User: What surface does this minibinder cover on its target, transcription elongation factor GreA from candidate phyla bacteria?

Target, possibly a single domain: MATYITKEGLKKLEEELKELKTTKRQEIAARLRKAISFGDLSENFDYHNAKEEQEMLERKIIEIGEKIHTSEVVGKSTGNGAVQIGSNVELKDGTENITYTIVTALEADPISGKISVESPIGSALLLKKKGDKVKIETPNGSIDYLVVKIS

Starting binder: SMEVLIRLKKAESITESEINAYSRAIRLMESRGDKKEARRLRRERKKLDKELIEILNLILEEYSKM

The two are predicted to dock like this:
Amino acid sequence: MATYITKEGLKKLEEELKELKTTKRQEIAARLRKAISFGDLSENFDYHNAKEEQEMLERKIIEIGEKIHTSEVVGKSTGNGAVQIGSNVELKDGTENITYTIVTALEADPISGKISVESPIGSALLLKKKGDKVKIETPNGSIDYLVVKIS
Amino acid sequence: SMEVLIRLKKAESITESEINAYSRAIRLMESRGDKKEARRLRRERKKLDKELIEILNLILEEYSKM
Repeated sequence: MATYITKEGLKKLEEELKELKTTKRQEIAARLRKAISFGDLSENFDYHNAKEEQEMLERKIIEIGEKIHTSEVVGKSTGNGAVQIGSNVELKDGTENITYTIVTALEADPISGKISVESPIGSALLLKKKGDKVKIETPNGSIDYLVVKIS
Repeated sequence: SMEVLIRLKKAESITESEINAYSRAIRLMESRGDKKEARRLRRERKKLDKELIEILNLILEEYSKM
């Protein structure tokens, strides 16, 4: 299943991956070479410490690489009229209007109206357009909303 | 490639084991007061230390291709 990310978020992941693959690898390699020169690897705390850090580094490189690979870049909904991450969505259920901001799971704050794209409400709103009707299931039953405005 | 990296890491592990074996032998000779043999074993271990550094450099080179 795809994970959603902004262009800025993707750029930050790519920059972190580059730093780990270049600068961090070289730093740890230099520590390993120095530790080996002292001999007696079995009692060499610096060697074992640097080896552990190397293993952790390579796992993190794989993890970030997979995150980049499985992520889909999403934009704000100003050009195509569809609800996306970052959109403010105004809904109407007859007499009352409710506004939600669609965000990533990490940014979710229901009290402030920020709902996750992965939540039932957020997922039901994703890709909807102005004028669309959306059925949301609640513990008290289904509620029909009309998408009034997307910004 | 991943195949090359796997072979290099296997060589690394074997070389580490050889270095550790020399270290144990060195400690035994030192405990017996045989300084001449301890120095000889240290010279042999140092050759393996250089080999391990060379393997590390090859591993780093292989990582840079990924």

Expert: It covers two target helices and the loop between them, G39 to E43. The target offers nonpolar surface at A29, L32, I36, L41 and Y47, alongside charged R25, R33, D40, K51 and E58. The binder meets this patch with two helices of its own. All structures and binding effects here are computed predictions, not laboratory measurements.

User: With the starting binder as the current lead, what does I53F do?

Expert: I53F is far inferior by the score. In the binder's second helix, isoleucine rests against target R33 and I36, whereas phenylalanine keeps only R33. The ring is also nonpolar, so the likely problem is its shape.

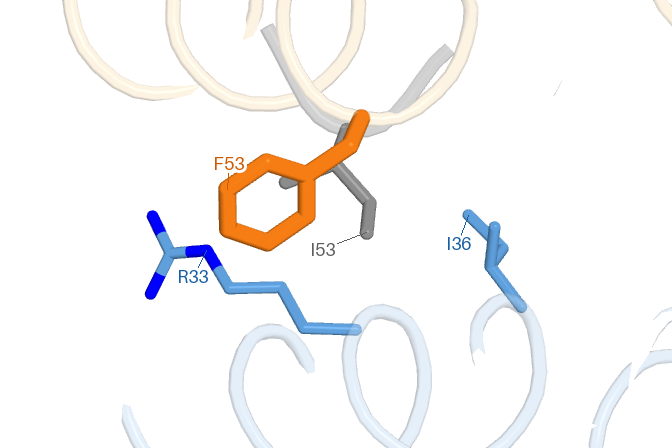
I53F beside target R33 and I36, with the old side chain gray, the new one orange and target residues blue. Throughout, dashed lines are the polar contacts of just the one model drawn; the text counts only contacts that most of the models share.

User: What about L60R, farther along that helix?

Expert: By the score, L60R is inferior. Leucine touches target A29, while arginine lies against target R25 and E58. Binder N57 loses its hydrogen bond to target R33, although binder N20 gains one to the backbone of target L41. The new contacts apparently do not repay the losses.

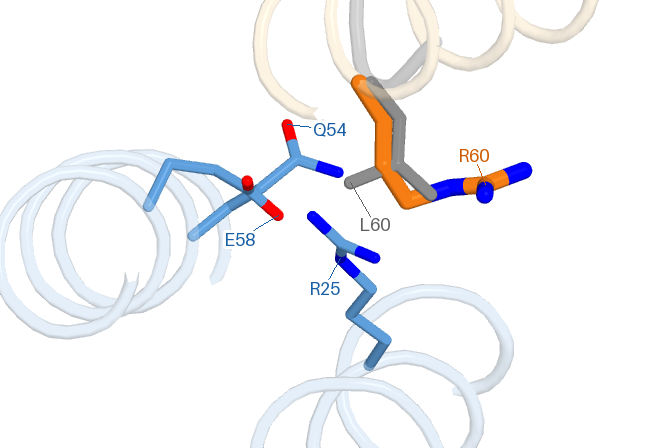
L60R with target R25, Q54 and E58, the old binder overlaid on the new pose.

User: How does E12V fare in the first helix?

Expert: E12V is inferior by the score. Glutamate forms a salt bridge with target K51, but valine only grazes K51 and Y47. Binder L56 also leaves target L32, while binder L60 reaches target Q54. Removing the charge pair is a plausible cause.

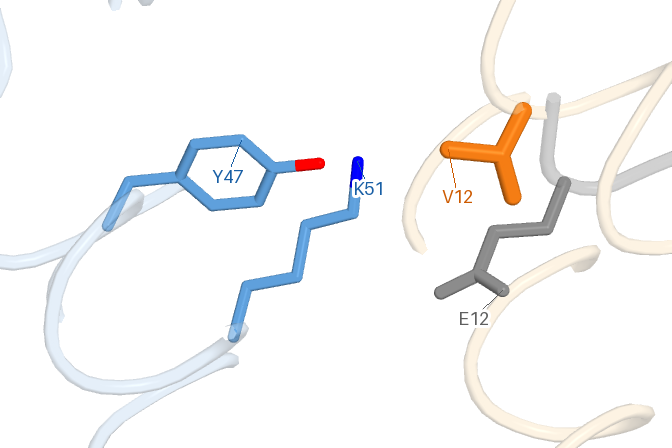
E12V near target Y47 and K51.

User: And N20T?

Expert: N20T scores about level, so the current lead stays. In the first helix, asparagine touches target S42 and hydrogen bonds to its backbone. Threonine hardly reaches S42, which suggests that this bond contributes little to predicted binding.

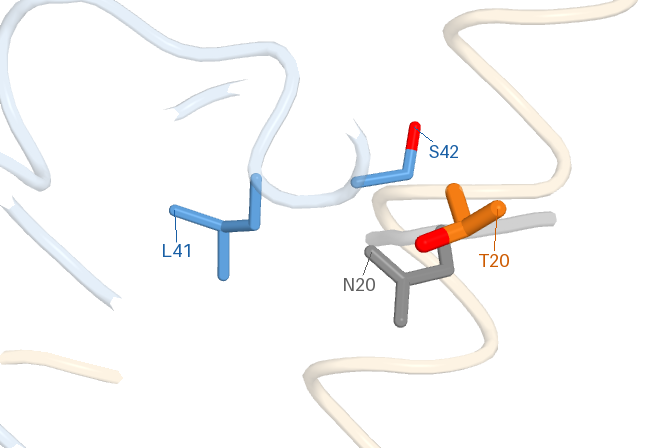
N20T beside target L41 and S42.

User: What happens in the round with E16F+R27N?

Expert: The pair is inferior by the score. Both sit in the first helix. Phenylalanine still touches target Y47, but gives up glutamate's hydrogen bond to it and the contact with target L41. Asparagine, short and neutral, loses arginine's salt bridge to target D40. Either mutation could be responsible.

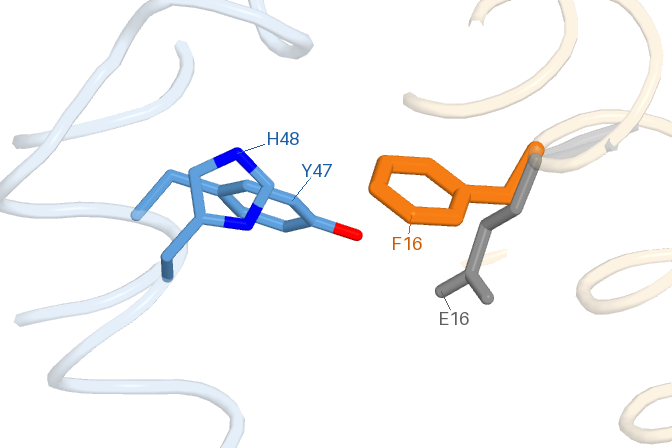
E16F with target Y47 and H48, the old binder overlaid on the new pose.

User: What about R45A+Y63W in the second helix?

Expert: R45A+Y63W is superior by the score and becomes the current lead. Alanine drops arginine's contacts with target G39 and D40. Tyrosine touches target E58 and has a backbone hydrogen bond with target R25, whereas the broader tryptophan spreads over R25, Q54 and E58. Binder K9 also comes near the like charge of target K51. Neither mutation is tested alone, so the credit belongs to the pair.

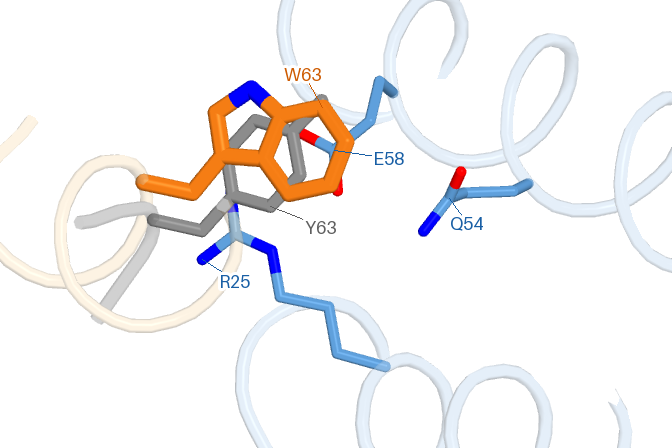
Y63W with target R25, Q54 and E58.

User: How does I19Y do on that background?

Expert: The score rates I19Y far inferior. This first-helix isoleucine sits against target L41. Tyrosine keeps that contact, adds target G39 and D40, and hydrogen bonds to the D40 backbone, while binder K9 moves away from target K51. These apparent gains do not explain the result, though the larger ring may fit the loop poorly.

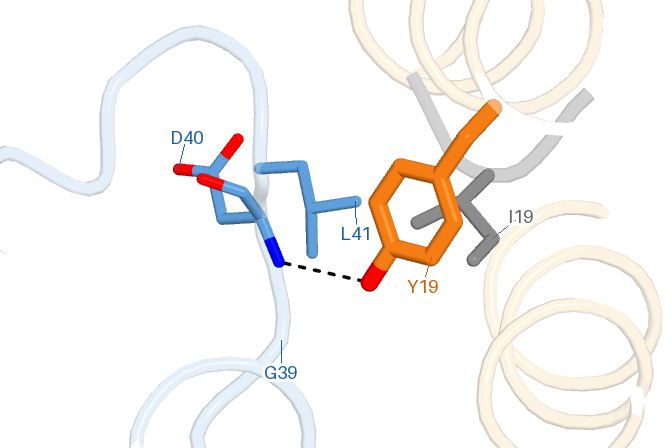
I19Y beside target G39, D40 and L41.

User: And N20Q+D49Y?

Expert: This combination is inferior by the score. Glutamine loses asparagine's hydrogen bond to the backbone of target S42. In the second helix, aspartate touches target I36, while tyrosine instead meets target G39 and bonds to the D40 backbone. Since N20T sheds the S42 bond without evident cost, D49Y is the likelier cause, but this round cannot separate them.

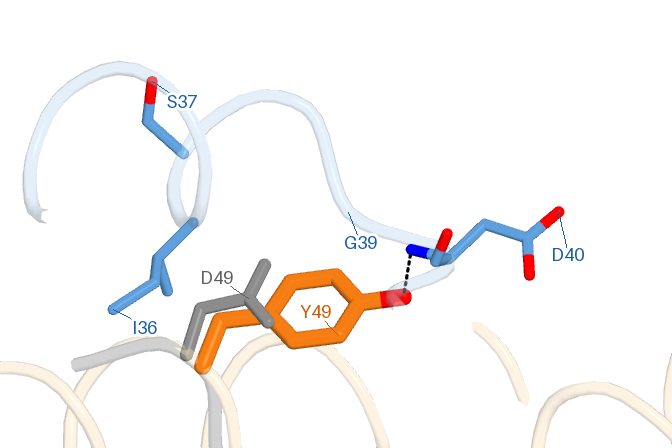
D49Y with target I36, S37, G39 and D40.

User: What does I19L+L56Q do?

Expert: I19L+L56Q comes out far inferior by the score. Leucine at binder position 19 loses target L41. In the second helix, glutamine trades leucine's contact with target L32 for I36, L41 and Y47, hydrogen bonding to Y47 and K51.

The whole pose shifts. Binder D49 bonds to the backbones of target D40 and L41, but approaches D40's negative charge. Binder E16 and N20 lose their hydrogen bonds to target Y47 and S42, and binder R27 loses its salt bridge. The new bonds seem a poor exchange for the original arrangement, and either mutation could drive the shift.

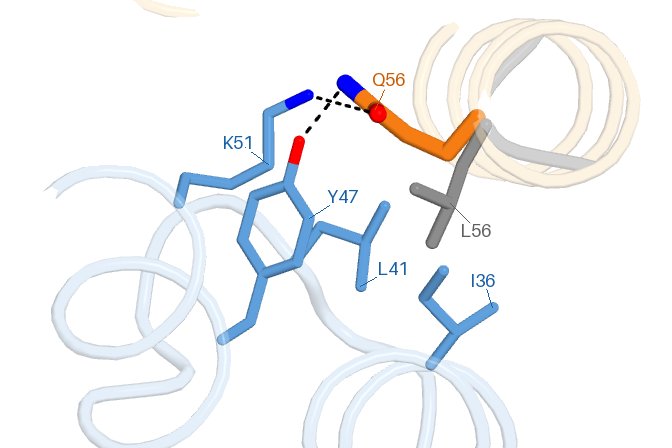
L56Q with target I36, L41, Y47 and K51, the old binder overlaid on the new pose.

User: What about D49H by itself?

Expert: D49H is inferior by the score. Histidine retains aspartate's contact with target I36 and adds G39, so the contacts offer no clear explanation. Taken with D49Y, it hints that a small or acidic side chain suits this spot better than a ring.

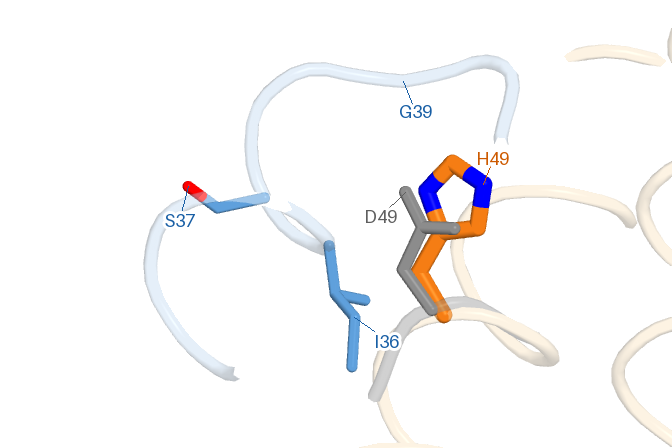
D49H near target I36, S37 and G39.

User: How does E12Y+L52M fare?

Expert: By the score, it is far inferior. In the current lead, E12 pairs with target K51, and L52 in the second helix lies against target I36 and Y47. The variant cannot be placed reliably on the target, so its contacts are unknown. Losing the charge, reshaping the nonpolar contact, or both may matter.

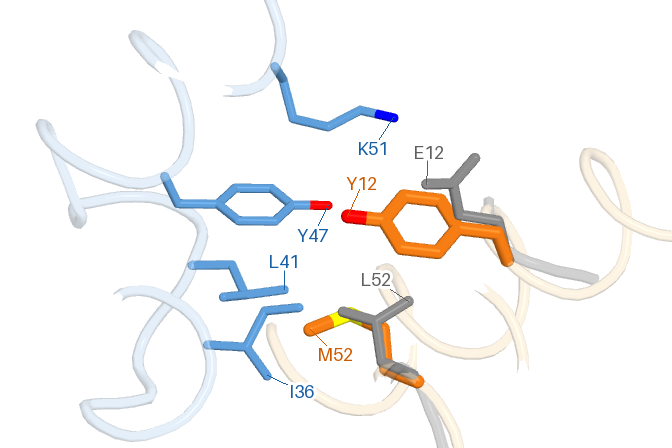
E12Y+L52M with target I36, L41, Y47 and K51, the variant overlaid on the earlier design's pose.

User: And R27K+I53H?

Expert: R27K+I53H is also far inferior by the score. Beforehand, binder R27 pairs with target D40 and binder I53 touches target R33 and I36. Afterward, the binder's placement is too uncertain to read. Lysine preserves the charge, and histidine puts a ring where phenylalanine fares badly, so I53H is suspect, though not isolated.

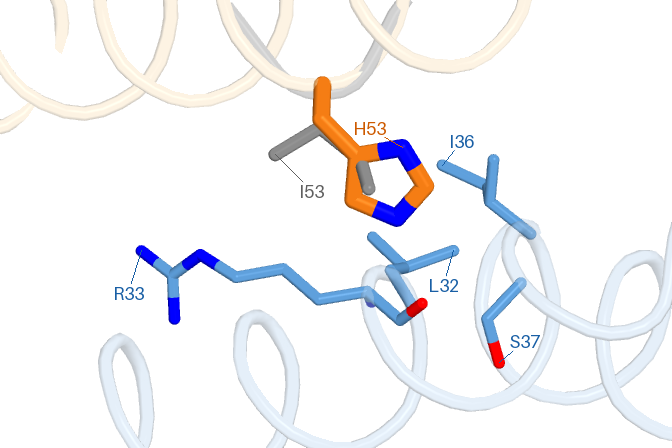
I53H with target L32, R33, I36 and S37, the variant overlaid on the earlier design's pose.

User: What happens with W63M?

Expert: W63M roughly ties on the score and is not carried forward. Methionine keeps tryptophan's contacts with target R25 and E58 but not Q54. Binder L52 leaves target Y47, and binder K9 moves away from target K51. An aromatic ring seems unnecessary here.

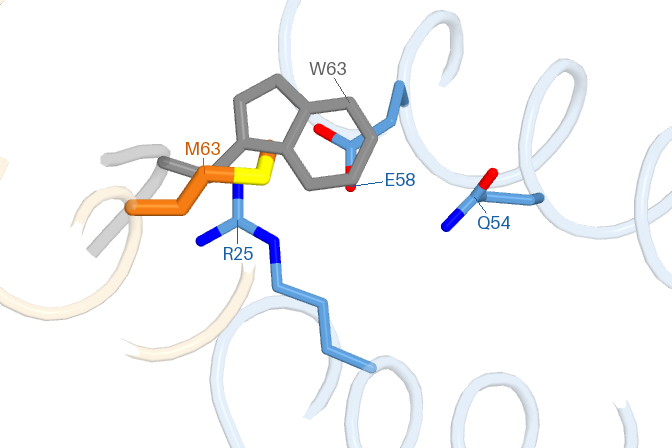
W63M beside target R25, Q54 and E58.

User: And W63R?

Expert: W63R is superior by the score, making it the current lead. Arginine also gives up target Q54 and lies along R25 and E58, but it adds a salt bridge to E58. Binder L60 moves from target A29 to R25. The charge pair, which neither tryptophan nor methionine can form, plausibly outweighs repulsion from nearby target R25.

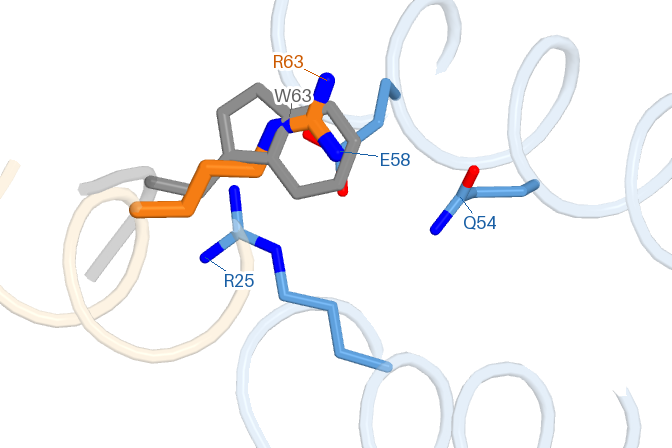
W63R beside target R25, Q54 and E58.

User: What does L56V do?

Expert: The score finds L56V superior, and it joins the current lead. Valine keeps leucine's contact with target L32 and adds A29, while binder E16 regains a contact with target L41 seen in the starting design. A shorter nonpolar side chain may let the helices settle together more snugly.

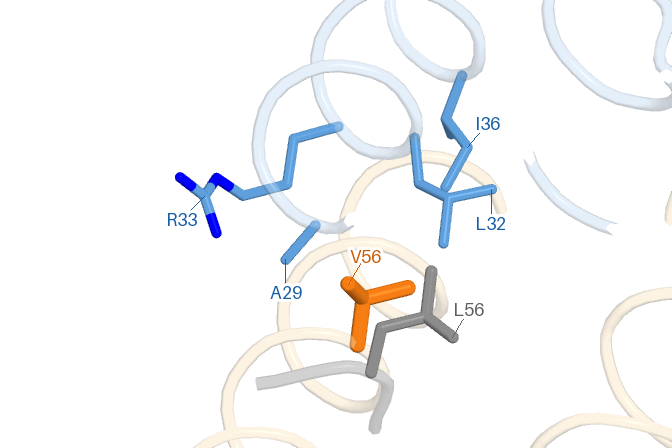
L56V with target A29, L32, R33 and I36.

User: What about M66E, at the binder's tail?

Expert: M66E leaves the score about unchanged and is not kept. Methionine and glutamate both merely brush target K21, so the added negative charge probably sits too far out to form a useful pair.

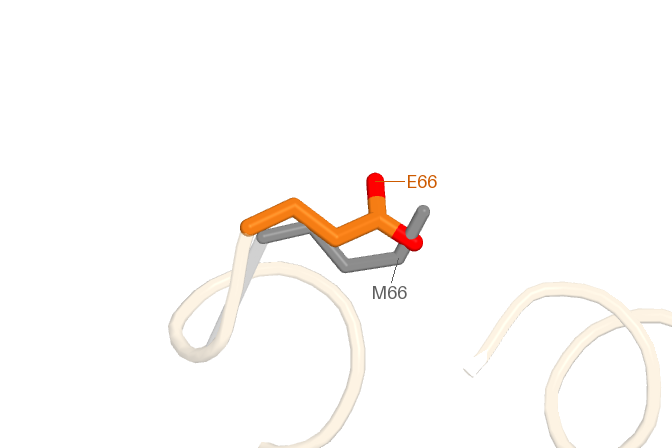
M66E, with no target residue close enough to be drawn.

User: How does L60V fare?

Expert: L60V is about equal by the score, so the current lead stands. Leucine rests against target R25 and Q26, while valine only skims Q26 and A29. Close packing at this second-helix position appears dispensable in this background.

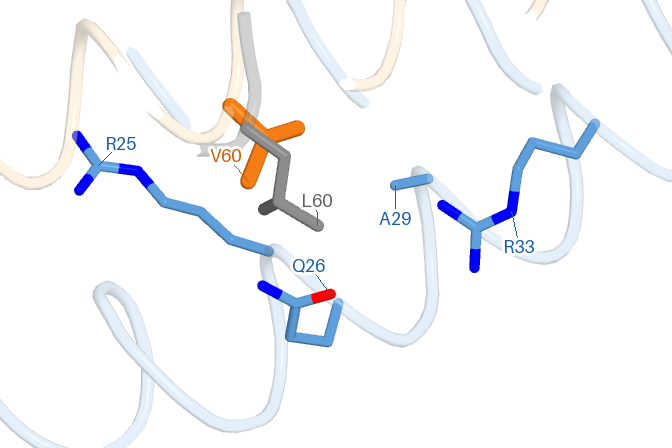
L60V near target R25, Q26, A29 and R33.

User: Which design is best overall?

Expert: It carries R45A+L56V+Y63R, with position 63 reached by way of tryptophan. It is far superior to the start by the score, and its interface is predicted with confidence.

Final binder: SMEVLIRLKKAESITESEINAYSRAIRLMESRGDKKEARRLRREAKKLDKELIEIVNLILEERSKM

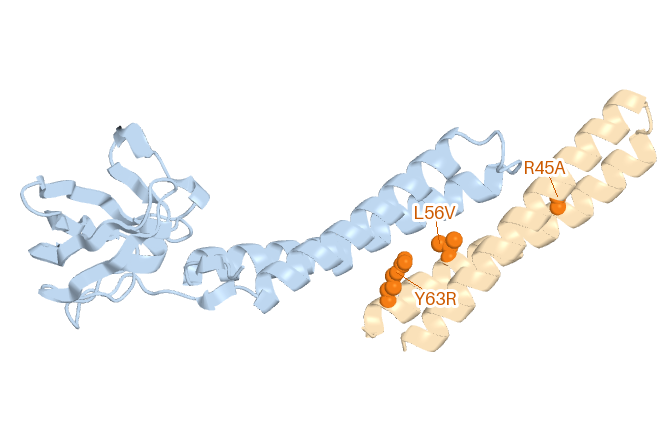
The whole final complex, with the target pale blue, the binder pale orange and side chains that differ from the start as orange spheres.

User: What does this target want from a binder?

Expert: The predictions favor a core of branched nonpolar side chains: binder I19 on target L41, binder L52 on target I36 and Y47, binder I53 on target R33 and I36, and a compact V56 on target A29 and L32. Single mutations support the choices at 19, 53 and 56, while the case for L52 rests on its contacts and a paired change.

Around that core, they favor complementary charges: binder E12 for target K51, binder R63 for target E58 and, less certainly, binder R27 for target D40. The modelled interface also retains hydrogen bonds from binder E16, S23 and N57 to target Y47, D40 and R33, respectively. The binder tolerates threonine at 20, valine at 60 and glutamate at 66, and does well without arginine at 45.

The predictions argue against rings at binder positions 19, 49 and 53, arginine at 60, removing the charge at 12, and possibly a polar residue at 56. Extra contacts with the target's loop are no assurance of better predicted binding, which appears to depend more on a closely fitting nonpolar core with matched charges at its edges.